# Tuning an antibody against a NifU-like protein

The target is a NifU-like protein from Actinomycetes.

Target sequence: MTEPEKIEQFRRTLAQDGYHLAVAESPGSVVVTITADPESCNDCLAPKAVLRGMLAPALGVPPEDIELRYPGEAGEDTEGKNT

Starting antibody Fv, numbered sequentially along each chain: VH: QVQLQESGPGLVKPSETLSLTCTVSGGSINRDIYLWGWIRQPPGKGLEWIGSIRHDGTTYYNPSLKSRVTISVDTSKNQFSLKMNSMTAADTAVYYCARQAFDLDEDGDDLLPSGADYWGQGTLVTVSS VL: QSALTQPPSVSGAPGQRVAISCTGSSANIGGGRLVHWYQQLPRTAPKLLIYGNSLRLSGVPDRFSGSQSGTSASLVITGLQPEDEADYFCQSWDSSLRAAVFGTGTKVTVL

Predicted complex (target, then binder):
């Protein structure tokens, strides 16, 4: 079960920088998708390992159970057919 | 790509104040999800966290050094700085600036400076005795 | 007296496995604080390898793995390569010291 107050703090923090966090939960996994406003820097986020580690306590899951998708990754459809 | 570079004098006299600046390029210091830290390493020895600062000026200091340390930020120059008073020979070290992640404490009210994903190259500061 | 203790050195031949322990306490690793691992090549800045106990950064070979159990953490290097010769440090948060703390460091030598 996620920590609603903690994840909302992260959501607000990212939103101030123009990044929008969408969380989809299922048994045993969590998919976190980050989208960027048009003027936001797509490659200015922390490395995925770091952001997964920061999000894990707020989501209440082990970091390895988080699938993290960054802005701009949709442009590689050959790699991301399972989005 | 984010890069950090330390600048300042390499030699400081005992009892005087060290002043270092870290210039951030390839990214903005004005981001909520990072802290900006100072870490030092005496030659041939381990690492010691000095303190960190958030872009809004909020500081986090190692309590063992807090009485002598001031960290500041200038977002308009994309820089943050370290001042350390009353330097002694024991303060001779390579000084690194770094970008840090953070964790939340158990209550979620405070930030805990955490792993550093980008580091400057380091600058040796020697304190003559 | 260090909050996180590591062996001073470990060694192995190319292709072998080495493990580096990071022994902490209930004030840090045992209190649920994350452990990070850094590689420091000679005369260079530390480089983050593992964030949050087990998460490899991009570009870090999968022969590096991290784990945590109880009050300790471990970094394992399998298939040891000559370029792995470096100093390795763990890092966590210590609630008693109210500080980020680094391990005492381990020199890995490739024979």

Nothing here was tested in an assay; all structures and effects on binding are a model's predictions.

## Trial 1

Q: Is heavy-chain L104Q + light-chain S54R expected to enhance or reduce affinity?

A: Neither is expected, so the starting design stays. In CDR-H3, Leu104 packs against target Lys6, whereas the polar Gln only grazes Lys6 and Gln9. In CDR-L2, Ser54 hardly reaches target Glu64, but Arg forms a salt bridge with it. Lost packing and a new charge pair may cancel, though neither change is tested alone.

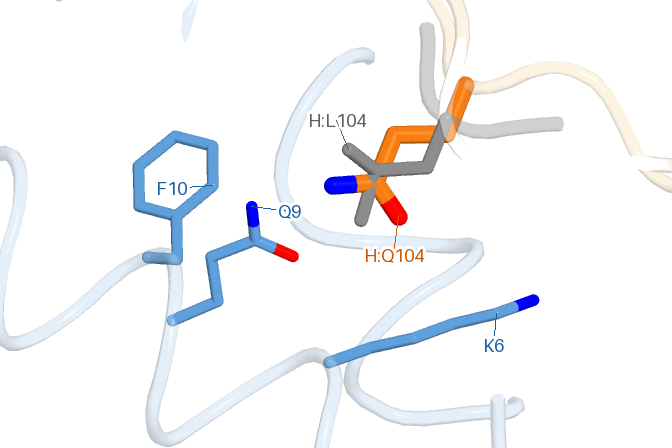
Heavy-chain L104Q beside target Lys6, Gln9 and Phe10, with the old side chain gray, the new one orange and the target's residues blue. The close-ups each come from a single predicted structure, whose polar contacts are dashed; the description keeps to bonds found in a majority of the models.

## Trial 2

Q: Does light-chain Y51F + R56W improve predicted recognition of the target?

A: No, predicted recognition worsens, and the pair is dropped. Framework Tyr51 lies against target Ala49, Val50 and Gly53 on a helix, while Arg56 in CDR-L2 brushes Ala49. One change removes a hydroxyl and the other swaps a charge for a bulky ring. The variant has no reliable pose, and this trial cannot separate their effects.

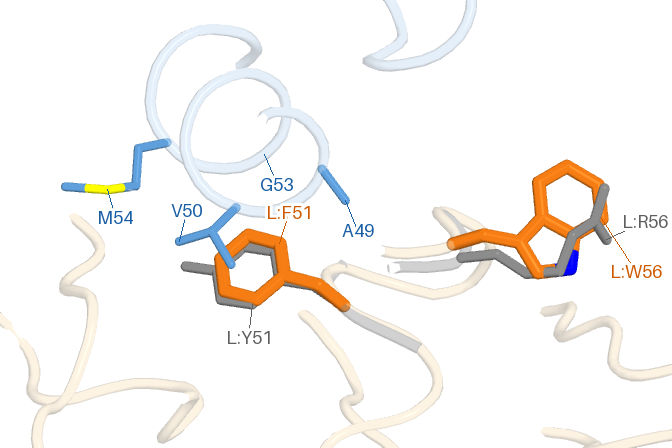
Light-chain Y51F + R56W, overlaid on the earlier pose, with target Ala49, Val50, Gly53 and Met54.

## Trial 3

Q: In which direction does heavy-chain G108H push predicted binding?

A: Nowhere much, and it is not kept. Gly108 in CDR-H3 skims target Lys6 and Gln9; His makes no lasting contact. Elsewhere, heavy-chain Tyr34 gains a hydrogen bond to the target's Leu45 backbone and heavy-chain Leu104 packs against target Gln9 and Phe10, with no evident net benefit.

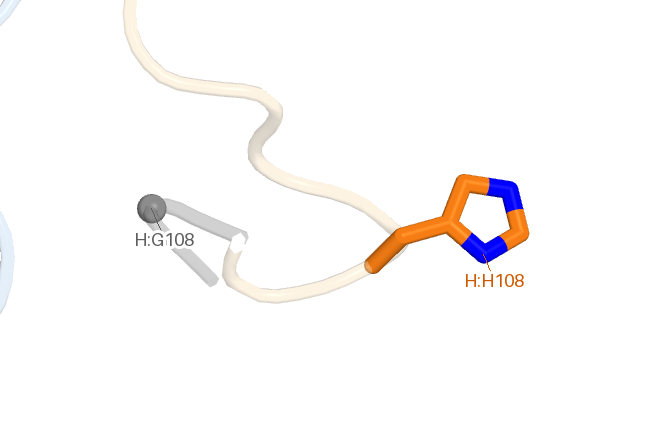
Heavy-chain G108H, with the old binder overlaid on the new pose and no target residue near enough to draw.

## Trial 4

Q: How would you characterise the impact of heavy-chain D117K on the bound state?

A: The modelled bound state is greatly destabilised, so Asp stays. Asp117 in CDR-H3 rests against Pro47 in a target loop, and with Lys no dependable pose emerges. The longer, oppositely charged side chain may fit poorly here or disturb the antibody's own loop.

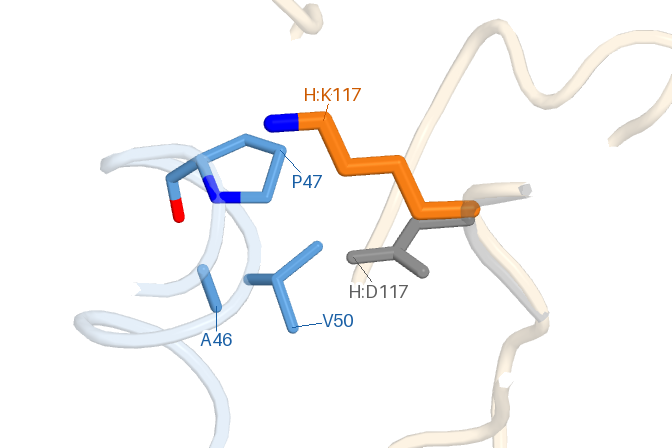
Heavy-chain D117K, overlaid on the earlier pose, with target Ala46, Pro47 and Val50.

## Trial 5

Q: Where does light-chain Y51F alone stand relative to the best design so far?

A: About level in predicted binding, and it is not adopted. Phe keeps the packing against target Val50 and Gly53, trading Ala49 for Met54, while heavy-chain Leu104 picks up target Gln9 and Phe10. The hydroxyl thus looks dispensable, which suggests that the loss in trial 2 comes from R56W or from the combination.

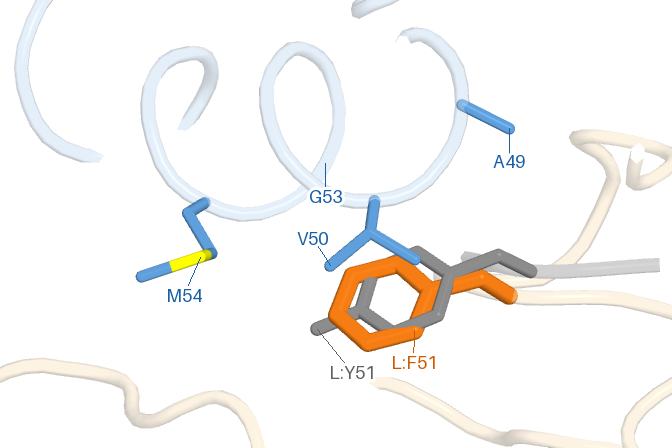
Light-chain Y51F with target Ala49, Val50, Gly53 and Met54.

## Trial 6

Q: Is heavy-chain I33D expected to enhance or reduce affinity?

A: It is expected to reduce it, and Ile is retained. Ile33 in CDR-H1 packs against Leu14 on a target helix, while the Asp variant cannot be placed with confidence. A carboxylate probably pays to shed water at this hydrophobic spot, and may also be repelled by target Asp17.

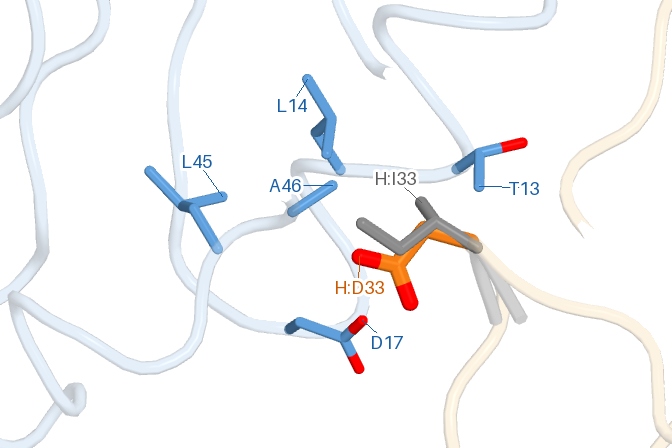
Heavy-chain I33D with target Thr13, Leu14, Asp17, Leu45 and Ala46.

## Trial 7

Q: Does light-chain Y51D improve predicted recognition of the target?

A: No, predicted recognition worsens sharply, and Tyr stays. The ring that covers target Ala49, Val50 and Gly53 gives way to a short acid, leaving no trustworthy pose. Since Phe is tolerated, this nonpolar patch seems to favor an uncharged aromatic surface.

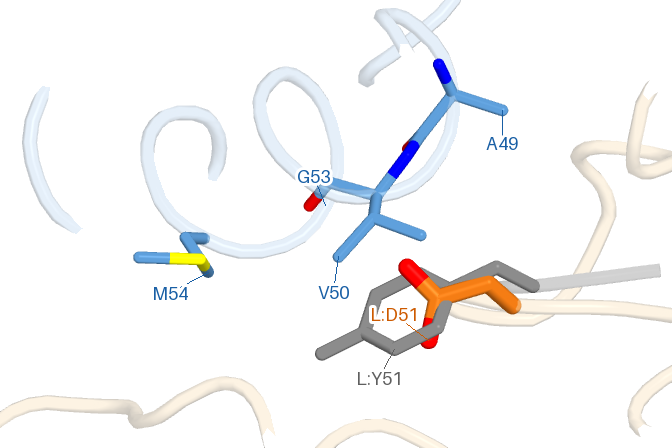
Light-chain Y51D with target Ala49, Val50, Gly53 and Met54.

## Trial 8

Q: In which direction does heavy-chain Y34R push predicted binding?

A: Steeply downward, so it is discarded. Tyr34 in CDR-H1 hydrogen-bonds to the backbone of target Cys44 and Ala46 and packs against Ala46. With Arg, the pose is uncertain. Arg can donate hydrogen bonds too, but its flexible, charged chain probably cannot match the fit of a rigid ring against this loop.

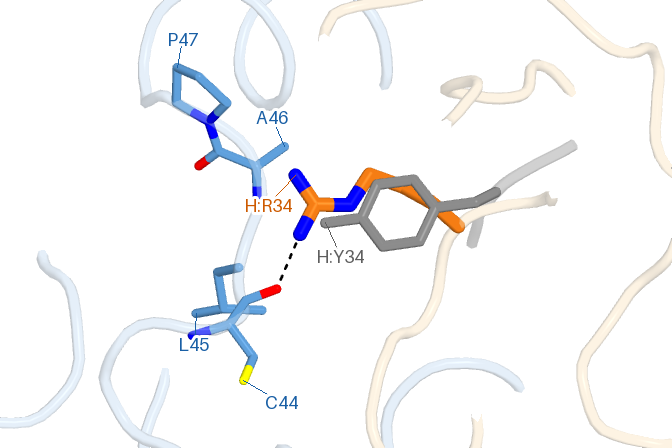
Heavy-chain Y34R with target Cys44, Leu45, Ala46 and Pro47.

## Trial 9

Q: How would you characterise the impact of heavy-chain F102W + light-chain Y51K on the bound state?

A: The modelled bound state is severely destabilised, and neither change is kept. Phe102 in CDR-H3 packs between target Phe10 and Met54, and light-chain Tyr51 covers the patch around target Val50. The variant yields no reliable pose. Trp might crowd its site, and Lys again puts charge on a nonpolar patch; either or both could be responsible.

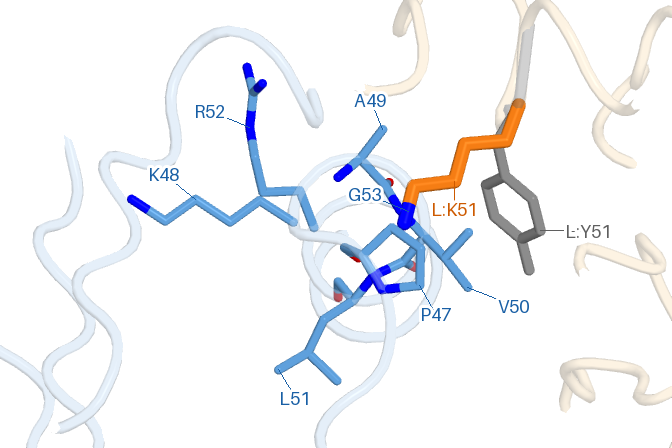
Light-chain Y51K, overlaid on the earlier pose, with target Pro47 through Gly53.

## Trial 10

Q: Where does heavy-chain E106D stand relative to the best design so far?

A: Roughly level in predicted binding, so Glu remains. Glu106 in CDR-H3 has no persistent target contact here, and the shorter Asp only grazes target Met1 and Lys6. Heavy-chain Leu104 adds packing against target Gln9. Keeping the charge at a loosely engaged position plausibly alters little.

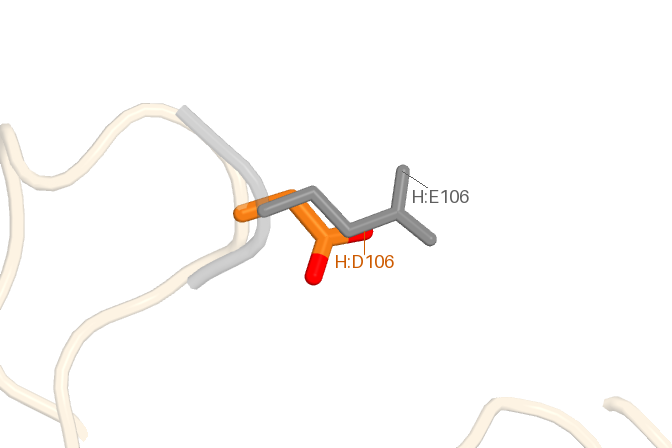
Heavy-chain E106D, with no target residue near enough to draw.

## Trial 11

Q: Is heavy-chain R99G expected to enhance or reduce affinity?

A: Neither is expected, and it is set aside. Arg99 in CDR-H3 lightly touches target Cys44, Ala46 and Pro47, and Gly loses that touch. On the heavy chain, Leu104 gains target Gln9 and Asp117 gains target Val50, while Arg31 leaves target Asp17 and Tyr34 loses its bond to the target's Ala46 backbone. These shifts may balance out.

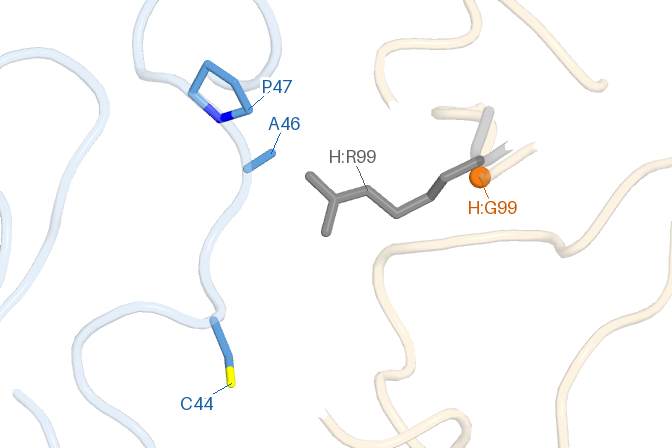
Heavy-chain R99G with target Cys44, Ala46 and Pro47.

## Trial 12

Q: Does light-chain L34Q improve predicted recognition of the target?

A: Yes, predicted recognition improves, making this the best design so far. Leu34 in CDR-L1 only brushes target Gly53, whereas Gln hydrogen-bonds to its backbone. Glycine leaves the helix backbone accessible, which likely suits an amide better than a hydrocarbon. Heavy-chain Asp107 also gains a backbone-to-backbone hydrogen bond with target Met1.

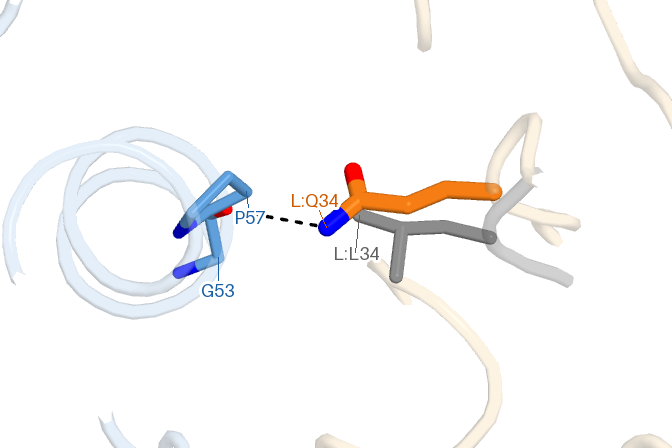
Light-chain L34Q with target Gly53 and Pro57.

## Trial 13

Q: In which direction does heavy-chain D117R push predicted binding?

A: Far downward, so Asp is retained. Its packing against target Pro47 gives way to an uncertain pose, as with Lys. Long, positive side chains seem unwelcome here, although the contacts do not show whether size or charge matters more.

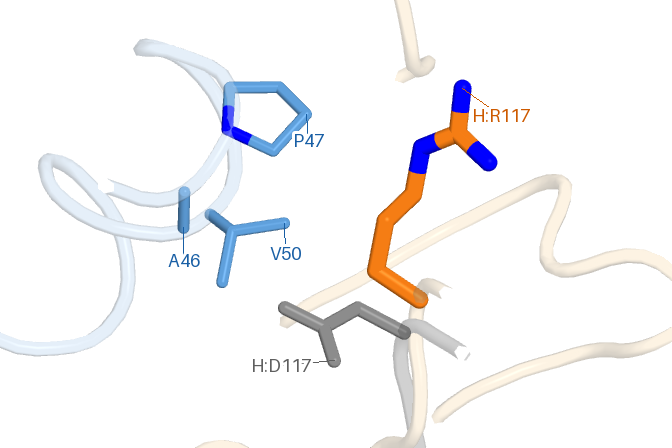
Heavy-chain D117R with target Ala46, Pro47 and Val50.

## Trial 14

Q: How would you characterise the impact of heavy-chain D32G on the bound state?

A: The modelled bound state is stabilised, and D32G joins light-chain L34Q in the best design so far. Asp32 in CDR-H1 packs against target Gln16 and makes a backbone hydrogen bond to target Asp17, but the two acids sit close together. Gly gives up the packing and keeps the bond. Relief of charge repulsion is the likely benefit.

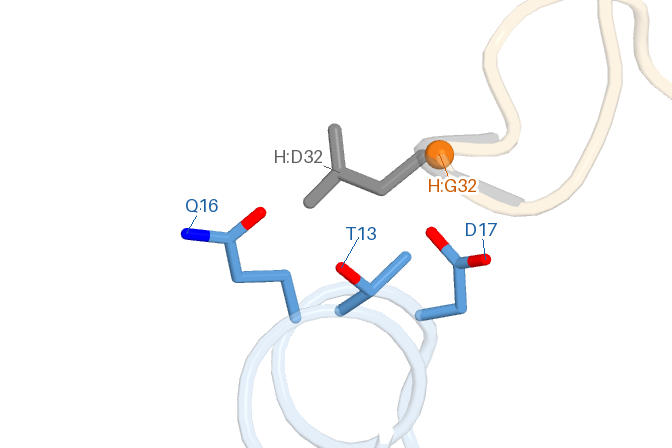
Heavy-chain D32G with target Thr13, Gln16 and Asp17.

## Trial 15

Q: Where does heavy-chain F102Y + G108I stand relative to the best design so far?

A: Far ahead in predicted binding, and both changes are carried forward. Tyr102 packs against target Phe10 and Met54 just as Phe does, while Ile108 makes no steady contact where Gly skims target Lys6 and Gln9. The gains lie elsewhere: heavy-chain Ile33 adds target Phe10 and Thr13, and heavy-chain Leu104 adds target Met1. CDR-H3 may settle differently, but neither change can be credited alone.

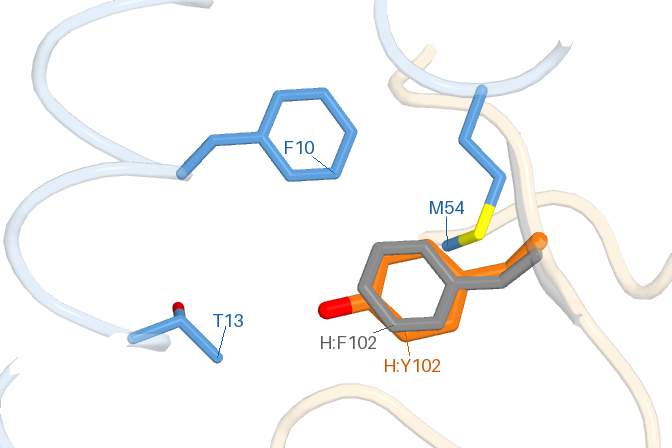
Heavy-chain F102Y with target Phe10, Thr13 and Met54.

## Trial 16

Q: Is light-chain Y51R + L55M expected to enhance or reduce affinity?

A: It is expected to reduce it greatly, and both are dropped. Tyr51 covers target Ala49, Val50 and Gly53, and Leu55 in CDR-L2 packs against target Ala49, Arg52 and Pro63. No dependable pose remains. The result fits the other charged replacements of Tyr51, though the more flexible Met may contribute.

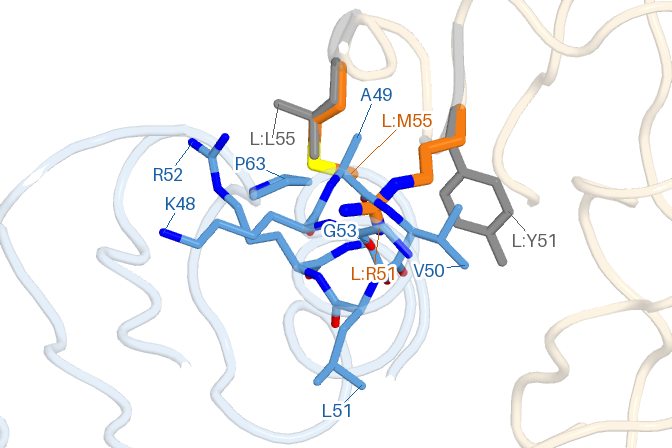
Light-chain Y51R + L55M, overlaid on the earlier pose, with target Pro47 through Gly53 and Pro63.

## Trial 17

Q: Does heavy-chain L104V improve predicted recognition of the target?

A: No, predicted recognition worsens, so Leu stays. Leu104 now spans target Met1, Lys6, Gln9 and Phe10, whereas Val reaches only Lys6 and Phe10. Heavy-chain Ile33 also loses its packing against target Thr13 and its backbone hydrogen bond to target Asp17. Val is hydrophobic too, but apparently too short.

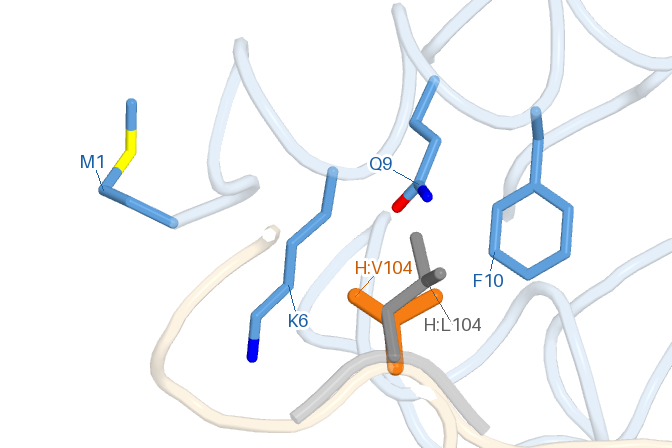
Heavy-chain L104V with target Met1, Lys6, Gln9 and Phe10.

## Trial 18

Q: In which direction does heavy-chain A101P push predicted binding?

A: Sharply downward, and it is not kept. Ala101 in CDR-H3 packs against target Met54, and Pro adds target Val50. However, heavy-chain Ile33 and Tyr102 both lose target Phe10, and Ile33 loses its backbone bond to target Asp17. Proline's constrained backbone probably reshapes the loop, costing more than the new contact earns.

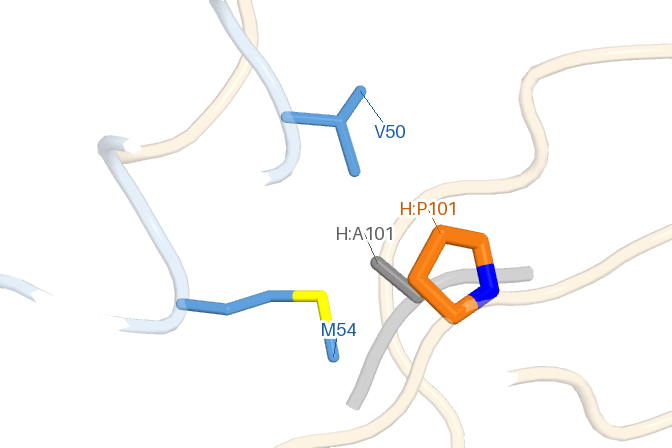
Heavy-chain A101P with target Val50 and Met54.

## What this target wants from a binder

The best design overall comes from trial 15 and is predicted to bind far better than the start, with a confidently modelled interface. It carries heavy-chain D32G + F102Y + G108I and light-chain L34Q.

Final sequence: VH: QVQLQESGPGLVKPSETLSLTCTVSGGSINRGIYLWGWIRQPPGKGLEWIGSIRHDGTTYYNPSLKSRVTISVDTSKNQFSLKMNSMTAADTAVYYCARQAYDLDEDIDDLLPSGADYWGQGTLVTVSS VL: QSALTQPPSVSGAPGQRVAISCTGSSANIGGGRQVHWYQQLPRTAPKLLIYGNSLRLSGVPDRFSGSQSGTSASLVITGLQPEDEADYFCQSWDSSLRAAVFGTGTKVTVL

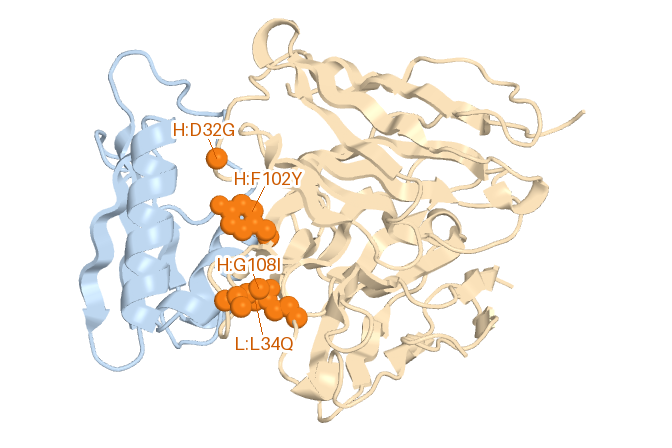
The final complex, with the target pale blue, the binder pale orange and side chains that differ from the start as orange spheres.

The predictions favor hydrophobic cover for target Phe10, Leu14 and Met54. On the heavy chain, that means Ile at 33, a small Ala at 101, an aromatic ring at 102 (Tyr, alongside Ile108) and the reach of Leu at 104. On the light chain, they favor Tyr or Phe at 51 over target Val50 and Gly53, with Leu55 and Leu57 packing nearby.

The favored polar contacts are to exposed backbone: heavy-chain Tyr34 to target Ala46, and light-chain Gln34 to target Gly53. Heavy-chain Gly32 keeps its backbone bond to target Asp17 without presenting an acid, and heavy-chain Asp117 suits target Pro47. The final model also pairs heavy-chain Glu106 with target Lys6 and light-chain Ser54 with target Glu64, though neither contact is shown to be essential.

The predictions argue against charge at light-chain 51, acids at heavy-chain 32 or 33, Arg at heavy-chain 34, and Lys or Arg at heavy-chain 117. Within CDR-H3, they also disfavor Pro at 101 and the shorter Val at 104, both of which cost contacts beyond the changed residue.